Side-chain swaps in a minibinder designed against a bacterial DUF3052 domain-containing protein

The target, a bacterial DUF3052 domain-containing protein, was modelled with this sequence: MTSGYSGTPLAKKLGYKPAMRAAVLGAPNDYKNWLEPLPDGVEFGVDDPELVHIFATERAVLETAMTHWRGALRSDGMVWVSWPKKASKVPTDITEDVIREVCLPLGFVDVKVCAVSNVWSGLKLVVRKELR

The starting design was an 87-residue helical minibinder: NVVEELLRLLDIILRLFNIMMNSGSAKREFKAYVRELVRVARASGDRNYIRHVEFIENAIYRYDNLGEIEALEDLFNSLAEFKSSLQ

Backbone model:
Amino acid sequence: MTSGYSGTPLAKKLGYKPAMRAAVLGAPNDYKNWLEPLPDGVEFGVDDPELVHIFATERAVLETAMTHWRGALRSDGMVWVSWPKKASKVPTDITEDVIREVCLPLGFVDVKVCAVSNVWSGLKLVVRKELR
Amino acid sequence: NVVEELLRLLDIILRLFNIMMNSGSAKREFKAYVRELVRVARASGDRNYIRHVEFIENAIYRYDNLGEIEALEDLFNSLAEFKSSLQ
Repeated sequence: MTSGYSGTPLAKKLGYKPAMRAAVLGAPNDYKNWLEPLPDGVEFGVDDPELVHIFATERAVLETAMTHWRGALRSDGMVWVSWPKKASKVPTDITEDVIREVCLPLGFVDVKVCAVSNVWSGLKLVVRKELR
Repeated sequence: NVVEELLRLLDIILRLFNIMMNSGSAKREFKAYVRELVRVARASGDRNYIRHVEFIENAIYRYDNLGEIEALEDLFNSLAEFKSSLQ
């Protein structure tokens, strides 16, 4: 869907790799279409994901999901949090401040941003190195 | 206002980014406008604007100082997302 400066596919922007184990929560139906072309062998909905992508519009949903993944994510895994852009007018109580208020106290650090679609922003989080 | 100034700077910076990538020129001008973007963002005191310019600065450092070609994509994504976040 959204391309980088040289037509970079969304899957590459998000860090999908061949044979990667992934989990997705709350994604729009078109999400997997947006990822095309997907690296070979990526599996969704499997144990021990390396990449988790959470789409959230409500703070409570984000809190529950991030608390879960803080305990369940591999220490070298990544979480993308996506929330609606202001211009999309999708109702949400999530802002950049809310994401950091929820995630940083759990031990995450934000490391990258990108657009996921015309509607959704993305913020990449990883567990702080000193907590692994 | 701060948002209008940031948007104006980001529009210029993105145009200069395209010139750099297509022709290899305008790097000095690109960096000058990024420095002004950083100055405006920091002067605002808004921690979200400041975090956005930190992502941009990190990508520039990785490309210029560490030779990481992949950082150019991160630089573009950071610039584009900062602009989008203001609209």

All structures and binding outcomes described here were computed, and none was measured.

The site centred on target strand residues D110 to A115, S121 and L123, a mixture of charged, polar and nonpolar groups. It also took in the target's helical E96, D97 and R100, its loop residue K85, and an N-terminal loop carrying G4, Y5 and T8. Helix 3 of the binder ran from the target's helical residues onto the strands, helix 4 spanned the N-terminal loop, the strands and K85, and helix 1 touched Y5. Each trial was made from, and compared with, the best design at that point, called the parent sequence.

1. The predicted outcome of R51W+E73A was a large loss of binding. On binder helix 3, R51 had formed a salt bridge with target D110 and a hydrogen bond to its backbone, while E73 on helix 4 had hydrogen-bonded to target T8. Tryptophan lacks the charge and alanine the polar group, and the variant could not be placed reliably on the target. Either swap could have been responsible.

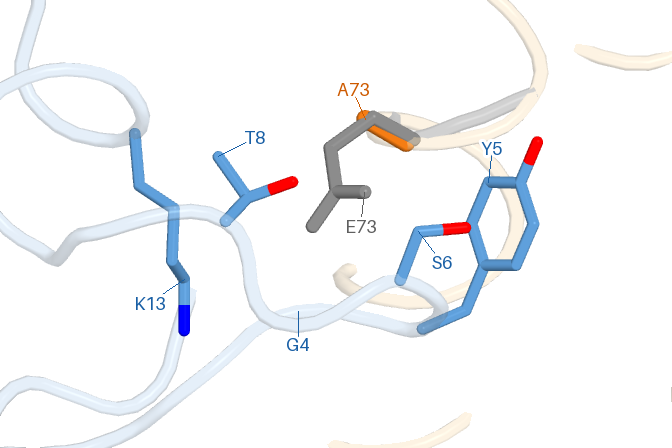
E73A is overlaid on the parent pose, with the old side chain in gray, the new one in orange and target residues, including Y5, T8 and K13, in blue. These views use one predicted model apiece and draw its polar contacts as dashes; the discussion ignores those that don't recur across predictions.

2. The E73Y+D74E variant was predicted to engage the target far less strongly than the parent sequence did. These helix 4 neighbours had supplied the hydrogen bond to target T8 and a salt bridge with target K112, respectively. Glutamate preserved the charge at 74, so its extra length or the bulk of the tyrosine may have interfered, but no dependable bound structure emerged to distinguish the two.

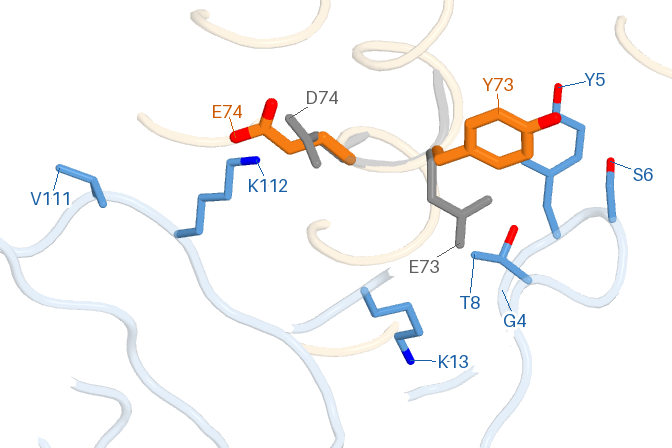
E73Y+D74E is overlaid on the parent pose beside target Y5, T8 and K112.

3. In the N48K+D74Q variant, modelled recognition of the target was much poorer than in the parent sequence. N48 on binder helix 3 had rested against target E96 and hydrogen-bonded to D97 and R100. Lysine would bring a positive charge near R100, while glutamine at binder position 74 could not form a salt bridge with target K112. Both were plausible costs, although the variant's placement was too uncertain to confirm either.

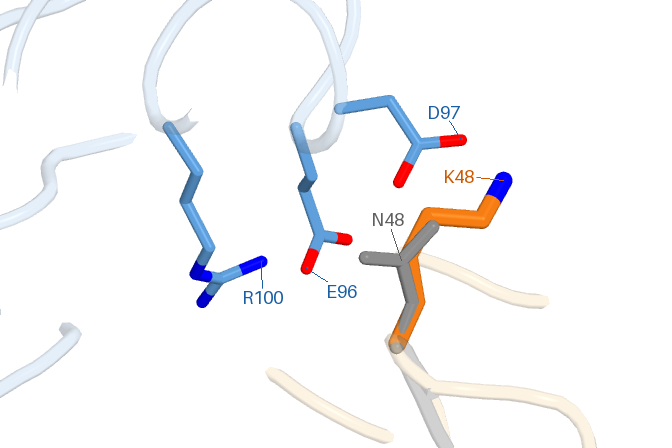
N48K is overlaid on the parent pose beside target E96, D97 and R100.

4. The computed outcome of F55Y+S84D was a gain in binding, and the variant became the parent sequence. F55 on binder helix 3 had lain across the target strands. Tyrosine kept the packing against target V111, K112, V113 and L123, and its hydroxyl added hydrogen bonds to R100 and D110. On binder helix 4, D84 turned a hydrogen bond with target K85 into a salt bridge. Both swaps suited their surroundings, and their contributions could not be separated.

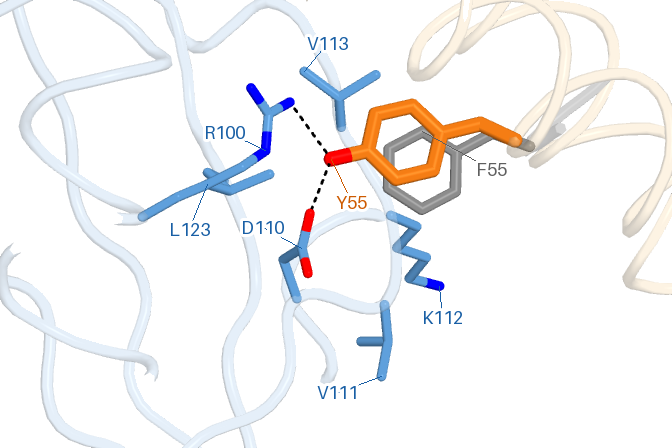
F55Y is shown with target R100, D110 to V113, and L123.

5. The N77L variant was predicted to bind far more weakly than the parent sequence. N77 on binder helix 4 had sat against target C114, a neighbour that might seem to suit leucine, yet the variant had no reliable binding arrangement. This single swap suggested that the position favored a small polar side chain.

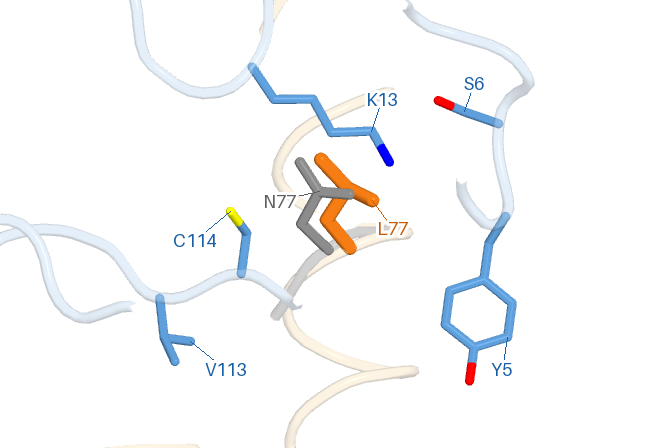
N77L is shown with target K13, V113 and C114.

6. With D74Q alone, predicted recognition was much poorer than in the parent sequence. Binder D74 had packed against target K112 and paired with its charge, whereas the longer, neutral glutamine held no lasting contact. New contacts from binder E73 to target S6 and from binder E81 to target A115 did not compensate, which pointed to the salt bridge as an important anchor.

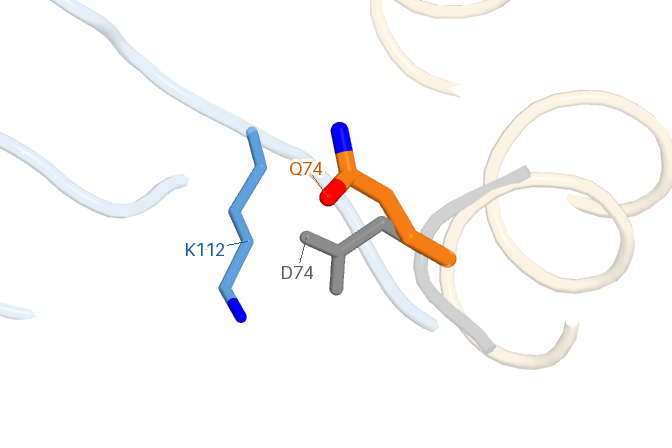
D74Q is shown with target K112.

7. The modelled outcome of M21I was no real change in binding, and the swap was not kept. Methionine and isoleucine at this helix 1 position both packed against target Y5. The ring apparently accepted either a flexible or a branched nonpolar partner.

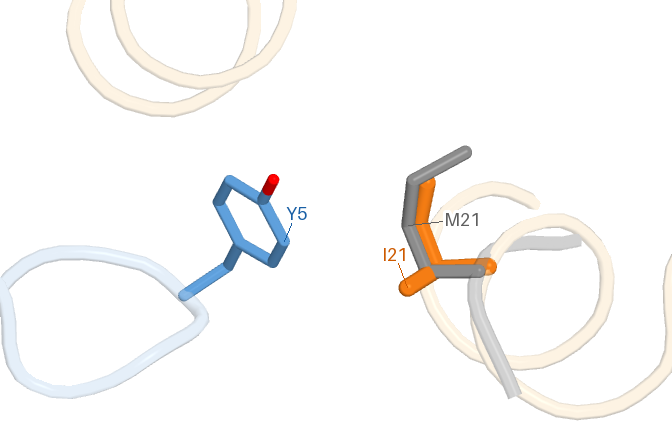
M21I is shown with target Y5.

8. The R47D+E73D+A80L variant was computed to engage the target far less strongly than the parent sequence did. Reversing the charge at 47, on binder helix 3, removed a salt bridge with target D97. On helix 4, D73 retained the hydrogen bond to target T8 and made one to the Y5 backbone, while position 80 had no persistent contact before or after. The lost charge pair was the most visible cost, but it was not isolated.

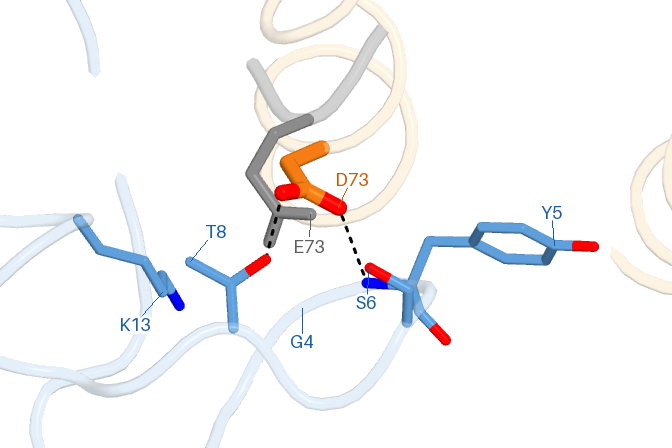
E73D is shown with target Y5, S6 and T8.

9. In the R47I+K83L variant, predicted recognition was poorer than in the parent sequence. Isoleucine also gave up the salt bridge with target D97, and neither side chain at 83, on binder helix 4, held on to the target. Binder Y55 gained packing against target D110, but this seemingly did not offset the exchange of positive side chains for nonpolar ones.

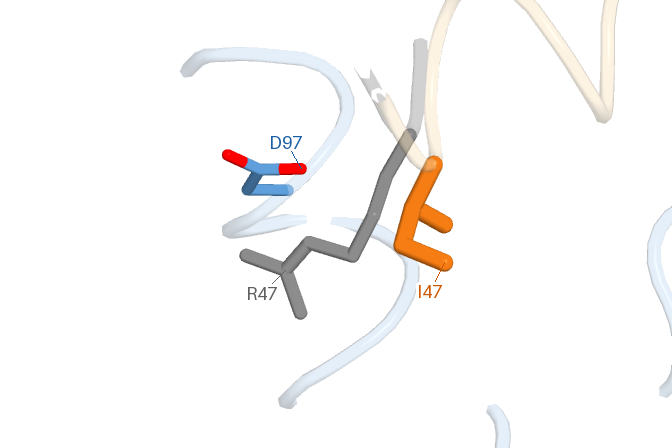
R47I is shown with target D97.

10. The predicted outcome of N77D was a gain in binding, and the swap was carried forward. Aspartate kept the contact with target C114 and added packing and a salt bridge with target K13. Because it is almost the same size as asparagine, the gain most likely came from placing a negative charge near that lysine without disturbing the fit.

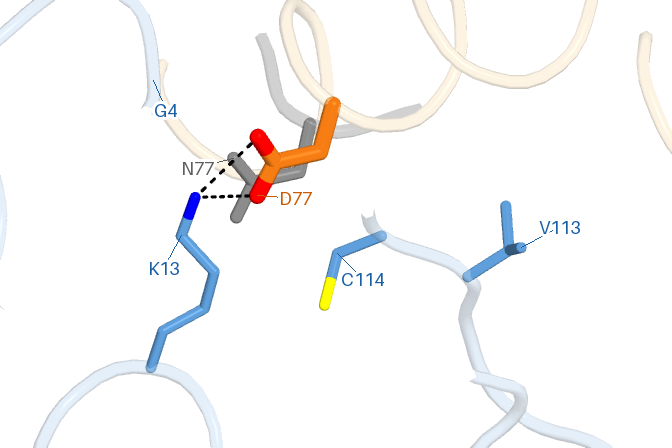
N77D is shown with target K13, V113 and C114.

11. The D46V+E73D+D84S variant was modelled to engage the target more strongly than the parent sequence, which it replaced. Binder E73 had by now formed a salt bridge with target K13. The shorter D73 gave this up, stayed against target Y5 and hydrogen-bonded to both S6 and T8. Binder S84 only grazed target K85, loop position 46 made no steady contact, and binder N48 shifted from target D97 to E96. A better fit to the N-terminal loop was possible, but the contacts did not clearly explain the gain.

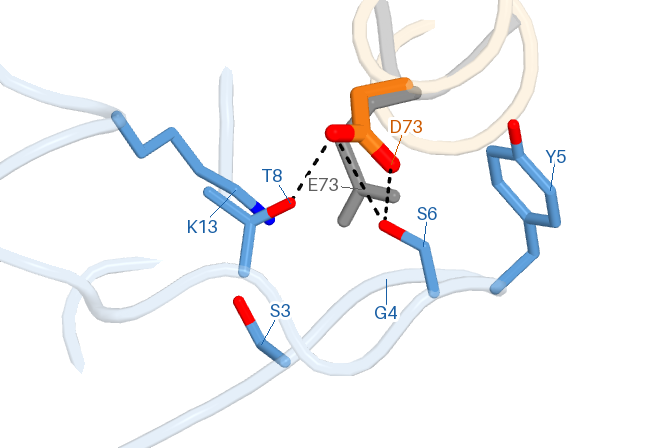
E73D is shown with target Y5, S6, T8 and K13.

12. In the F17S+Y55M variant, computed recognition was much poorer than in the parent sequence. Serine on binder helix 1 scarcely reached target Y5, against which F17 had packed. Methionine at 55 still lay on the strands, but lost the hydrogen bonds to target R100 and D110 and the packing against V111 and L123. The removal of either aromatic side chain could have accounted for the loss.

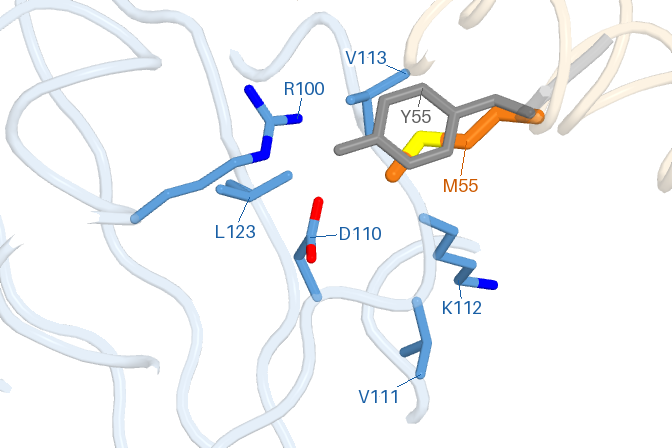
Y55M is shown with target R100, D110 to V113, and L123.

13. The expected outcome of D73R+D77W was a large loss of binding. The binder's aspartates had provided hydrogen bonds to target S6 and T8 and the salt bridge with K13. No trustworthy complex was obtained, but added bulk and a positive charge near that lysine were probably ill suited to a region that had accepted short acids.

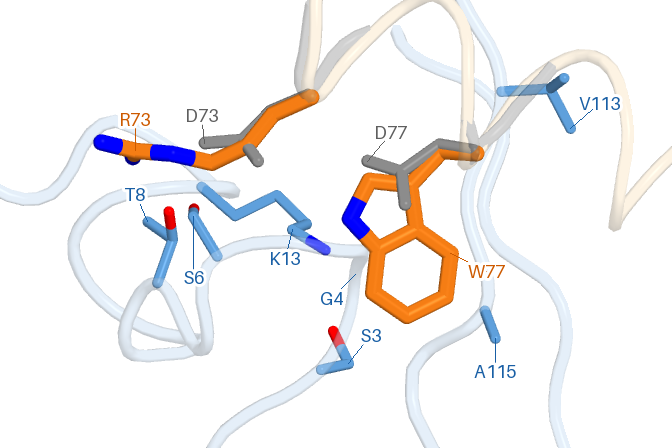
D73R+D77W is overlaid on the parent pose beside target S6, T8, K13 and V113.

14. The S78H variant was predicted to engage the target about as strongly as the parent sequence did, and it was not retained. Serine at this helix 4 position had only brushed target V113, whereas histidine packed against both K112 and V113. The additional contact brought no evident benefit.

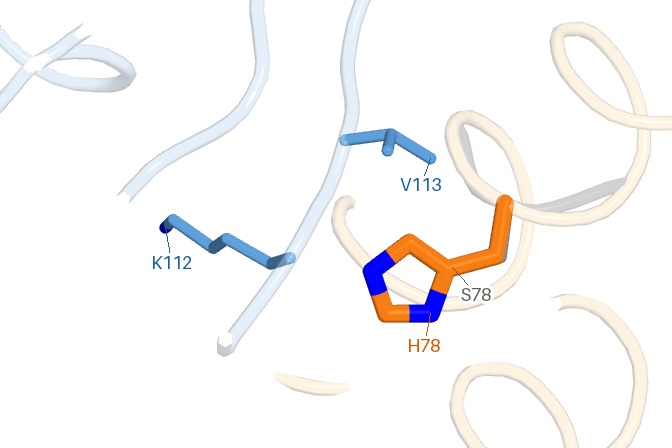
S78H is shown with target K112 and V113.

15. In the S85F variant, modelled recognition was much poorer than in the parent sequence. Binder S85, near the end of helix 4, had lightly touched target K86 and E96. Phenylalanine packed against E96, and binder N48 lost its hold on that residue, while binder R47 and N48 regained contacts with target D97. The nonpolar ring may have crowded a carboxylate better served by water and polar partners.

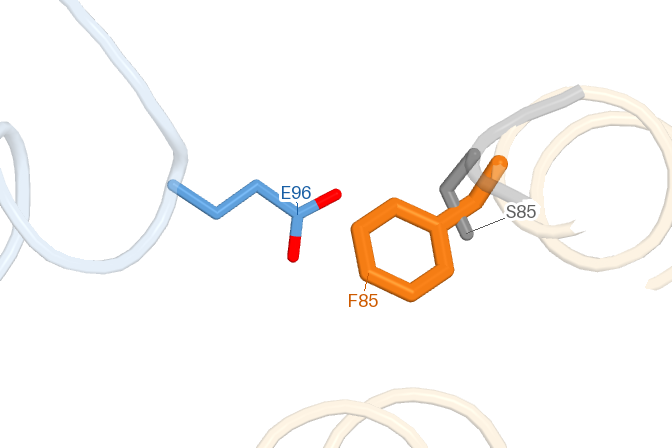
S85F is shown with target E96.

16. The computed outcome of R51F+D73F+E81L was a large loss of binding. E81 on binder helix 4 had formed a salt bridge with target K85, hydrogen-bonded to S121 and the A115 backbone, and packed along V113 to A115. Leucine could not supply those polar bonds, nor could the phenylalanines replace those to target D110, S6 and T8. The variant found no convincing placement, and no single swap could be blamed.

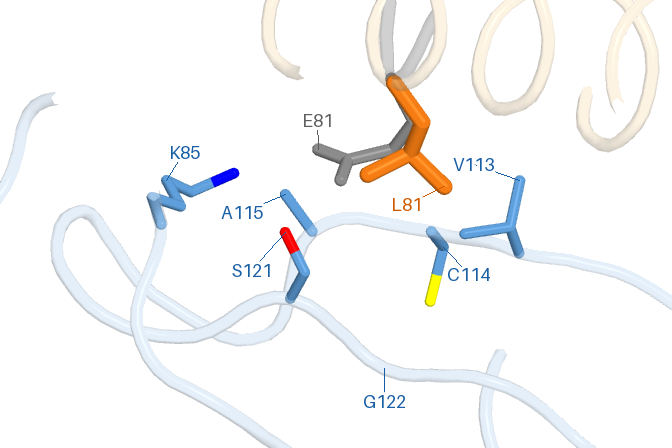
E81L is overlaid on the parent pose beside target K85, A115 and S121.

17. The R47I+N48K+D77Y variant was predicted to bind far more weakly than the parent sequence. Binder R47 had no stable contact in this parent, but N48 had hydrogen-bonded to target E96 and R100, and binder D77 had paired with target K13. The latter swaps were therefore the likelier causes, although the bound geometry was too uncertain to tell.

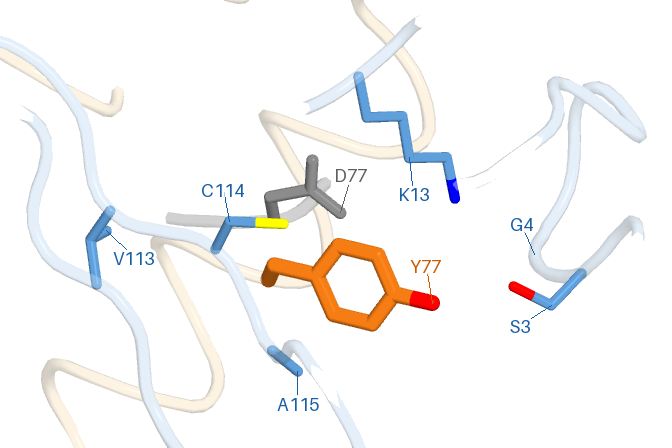
D77Y is shown with target K13, C114 and A115.

18. In the R51W+E81D variant, predicted recognition was much poorer than in the parent sequence. Binder W51 lay against target R100 and L104 but lost the bonds to D110. Binder D81 kept its charge and touched target V113, yet no longer bonded to K85, A115 or S121 and sat near the like-charged E96. Side-chain length thus appeared to matter at 81, though its effect was confounded with that of R51W.

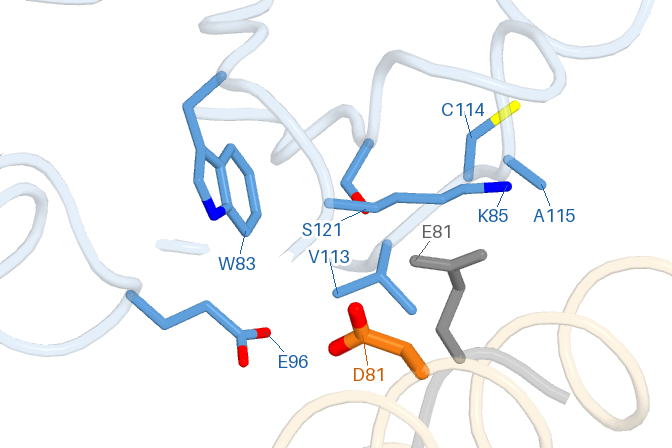
E81D is shown with target K85, E96, V113 and S121.

19. The modelled outcome of F76Y+E81M+D84S's reverse, S84D, was a loss of binding. On binder helix 4, Y76 packed against target G4 and Y5 as phenylalanine had, and D84 restored its salt bridge with target K85. Binder M81 still lay along the strands but lacked the salt bridge and hydrogen bonds of glutamate. Their absence was the likeliest cause, although E81M was not tested alone.

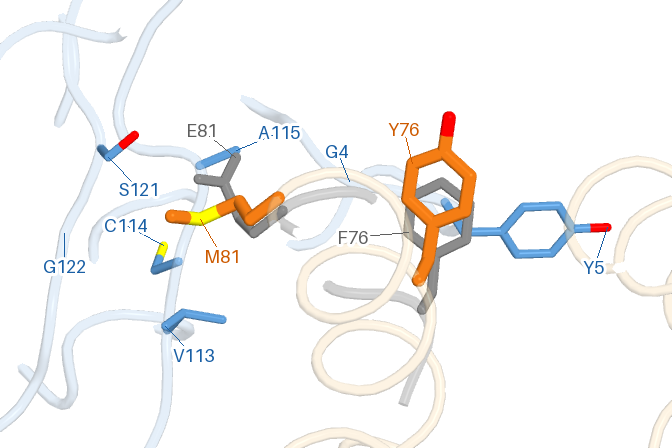
F76Y+E81M is shown with target G4, Y5, V113, C114 and S121.

The best design came from trial 11, differed from the start by D46V+F55Y+E73D+N77D, and was predicted to bind far better, with a confidently modelled interface. Its sequence was: NVVEELLRLLDIILRLFNIMMNSGSAKREFKAYVRELVRVARASGVRNYIRHVEYIENAIYRYDNLGEIEALDDLFDSLAEFKSSLQ

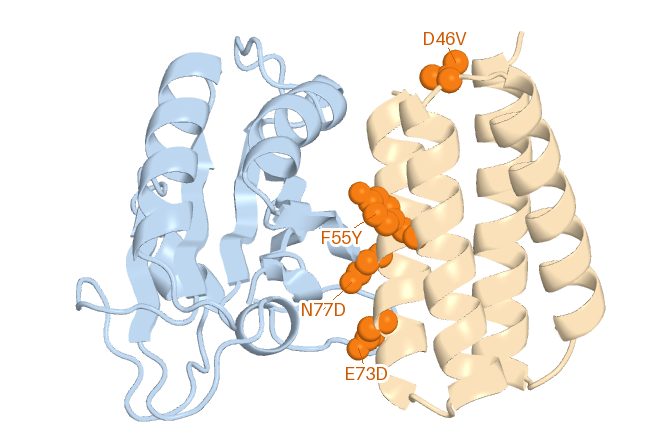
The final complex is shown with the target in pale blue, the binder in pale orange and the side chains that differ from the start as orange spheres.

Taken together, the predictions favored a binder whose helix 4 presented acids to the target's lysines: D74 to K112, D77 to K13 and E81 to K85. Single swaps supported aspartate at 74 and 77. The case for glutamate at 81, long enough also to reach target A115 and S121, rested on combined swaps, as did that for aspartate at 73 beside target S6 and T8.

On helix 3, the favored design used tyrosine at 55 to cover the target strands while hydrogen-bonding to R100 and D110. Binder R51 paired with target D110, and the polar N48 and H52 bonded to target E96, although none of these helix 3 positions was tested alone. Nonpolar binder residues F17, M21, L72 and F76 gathered around target Y5. Isoleucine at 21 and histidine at 78 were tolerated, and a salt bridge from 84 was dispensable.

The predictions disfavored neutralizing D74, placing leucine at 77 and placing phenylalanine at 85. Combinations that put bulky or nonpolar side chains in place of the binder's charged contacts also fared poorly. Added packing alone was not rewarded, and the better designs matched the charge, length and hydrogen bonding of each side chain to its partner on the target.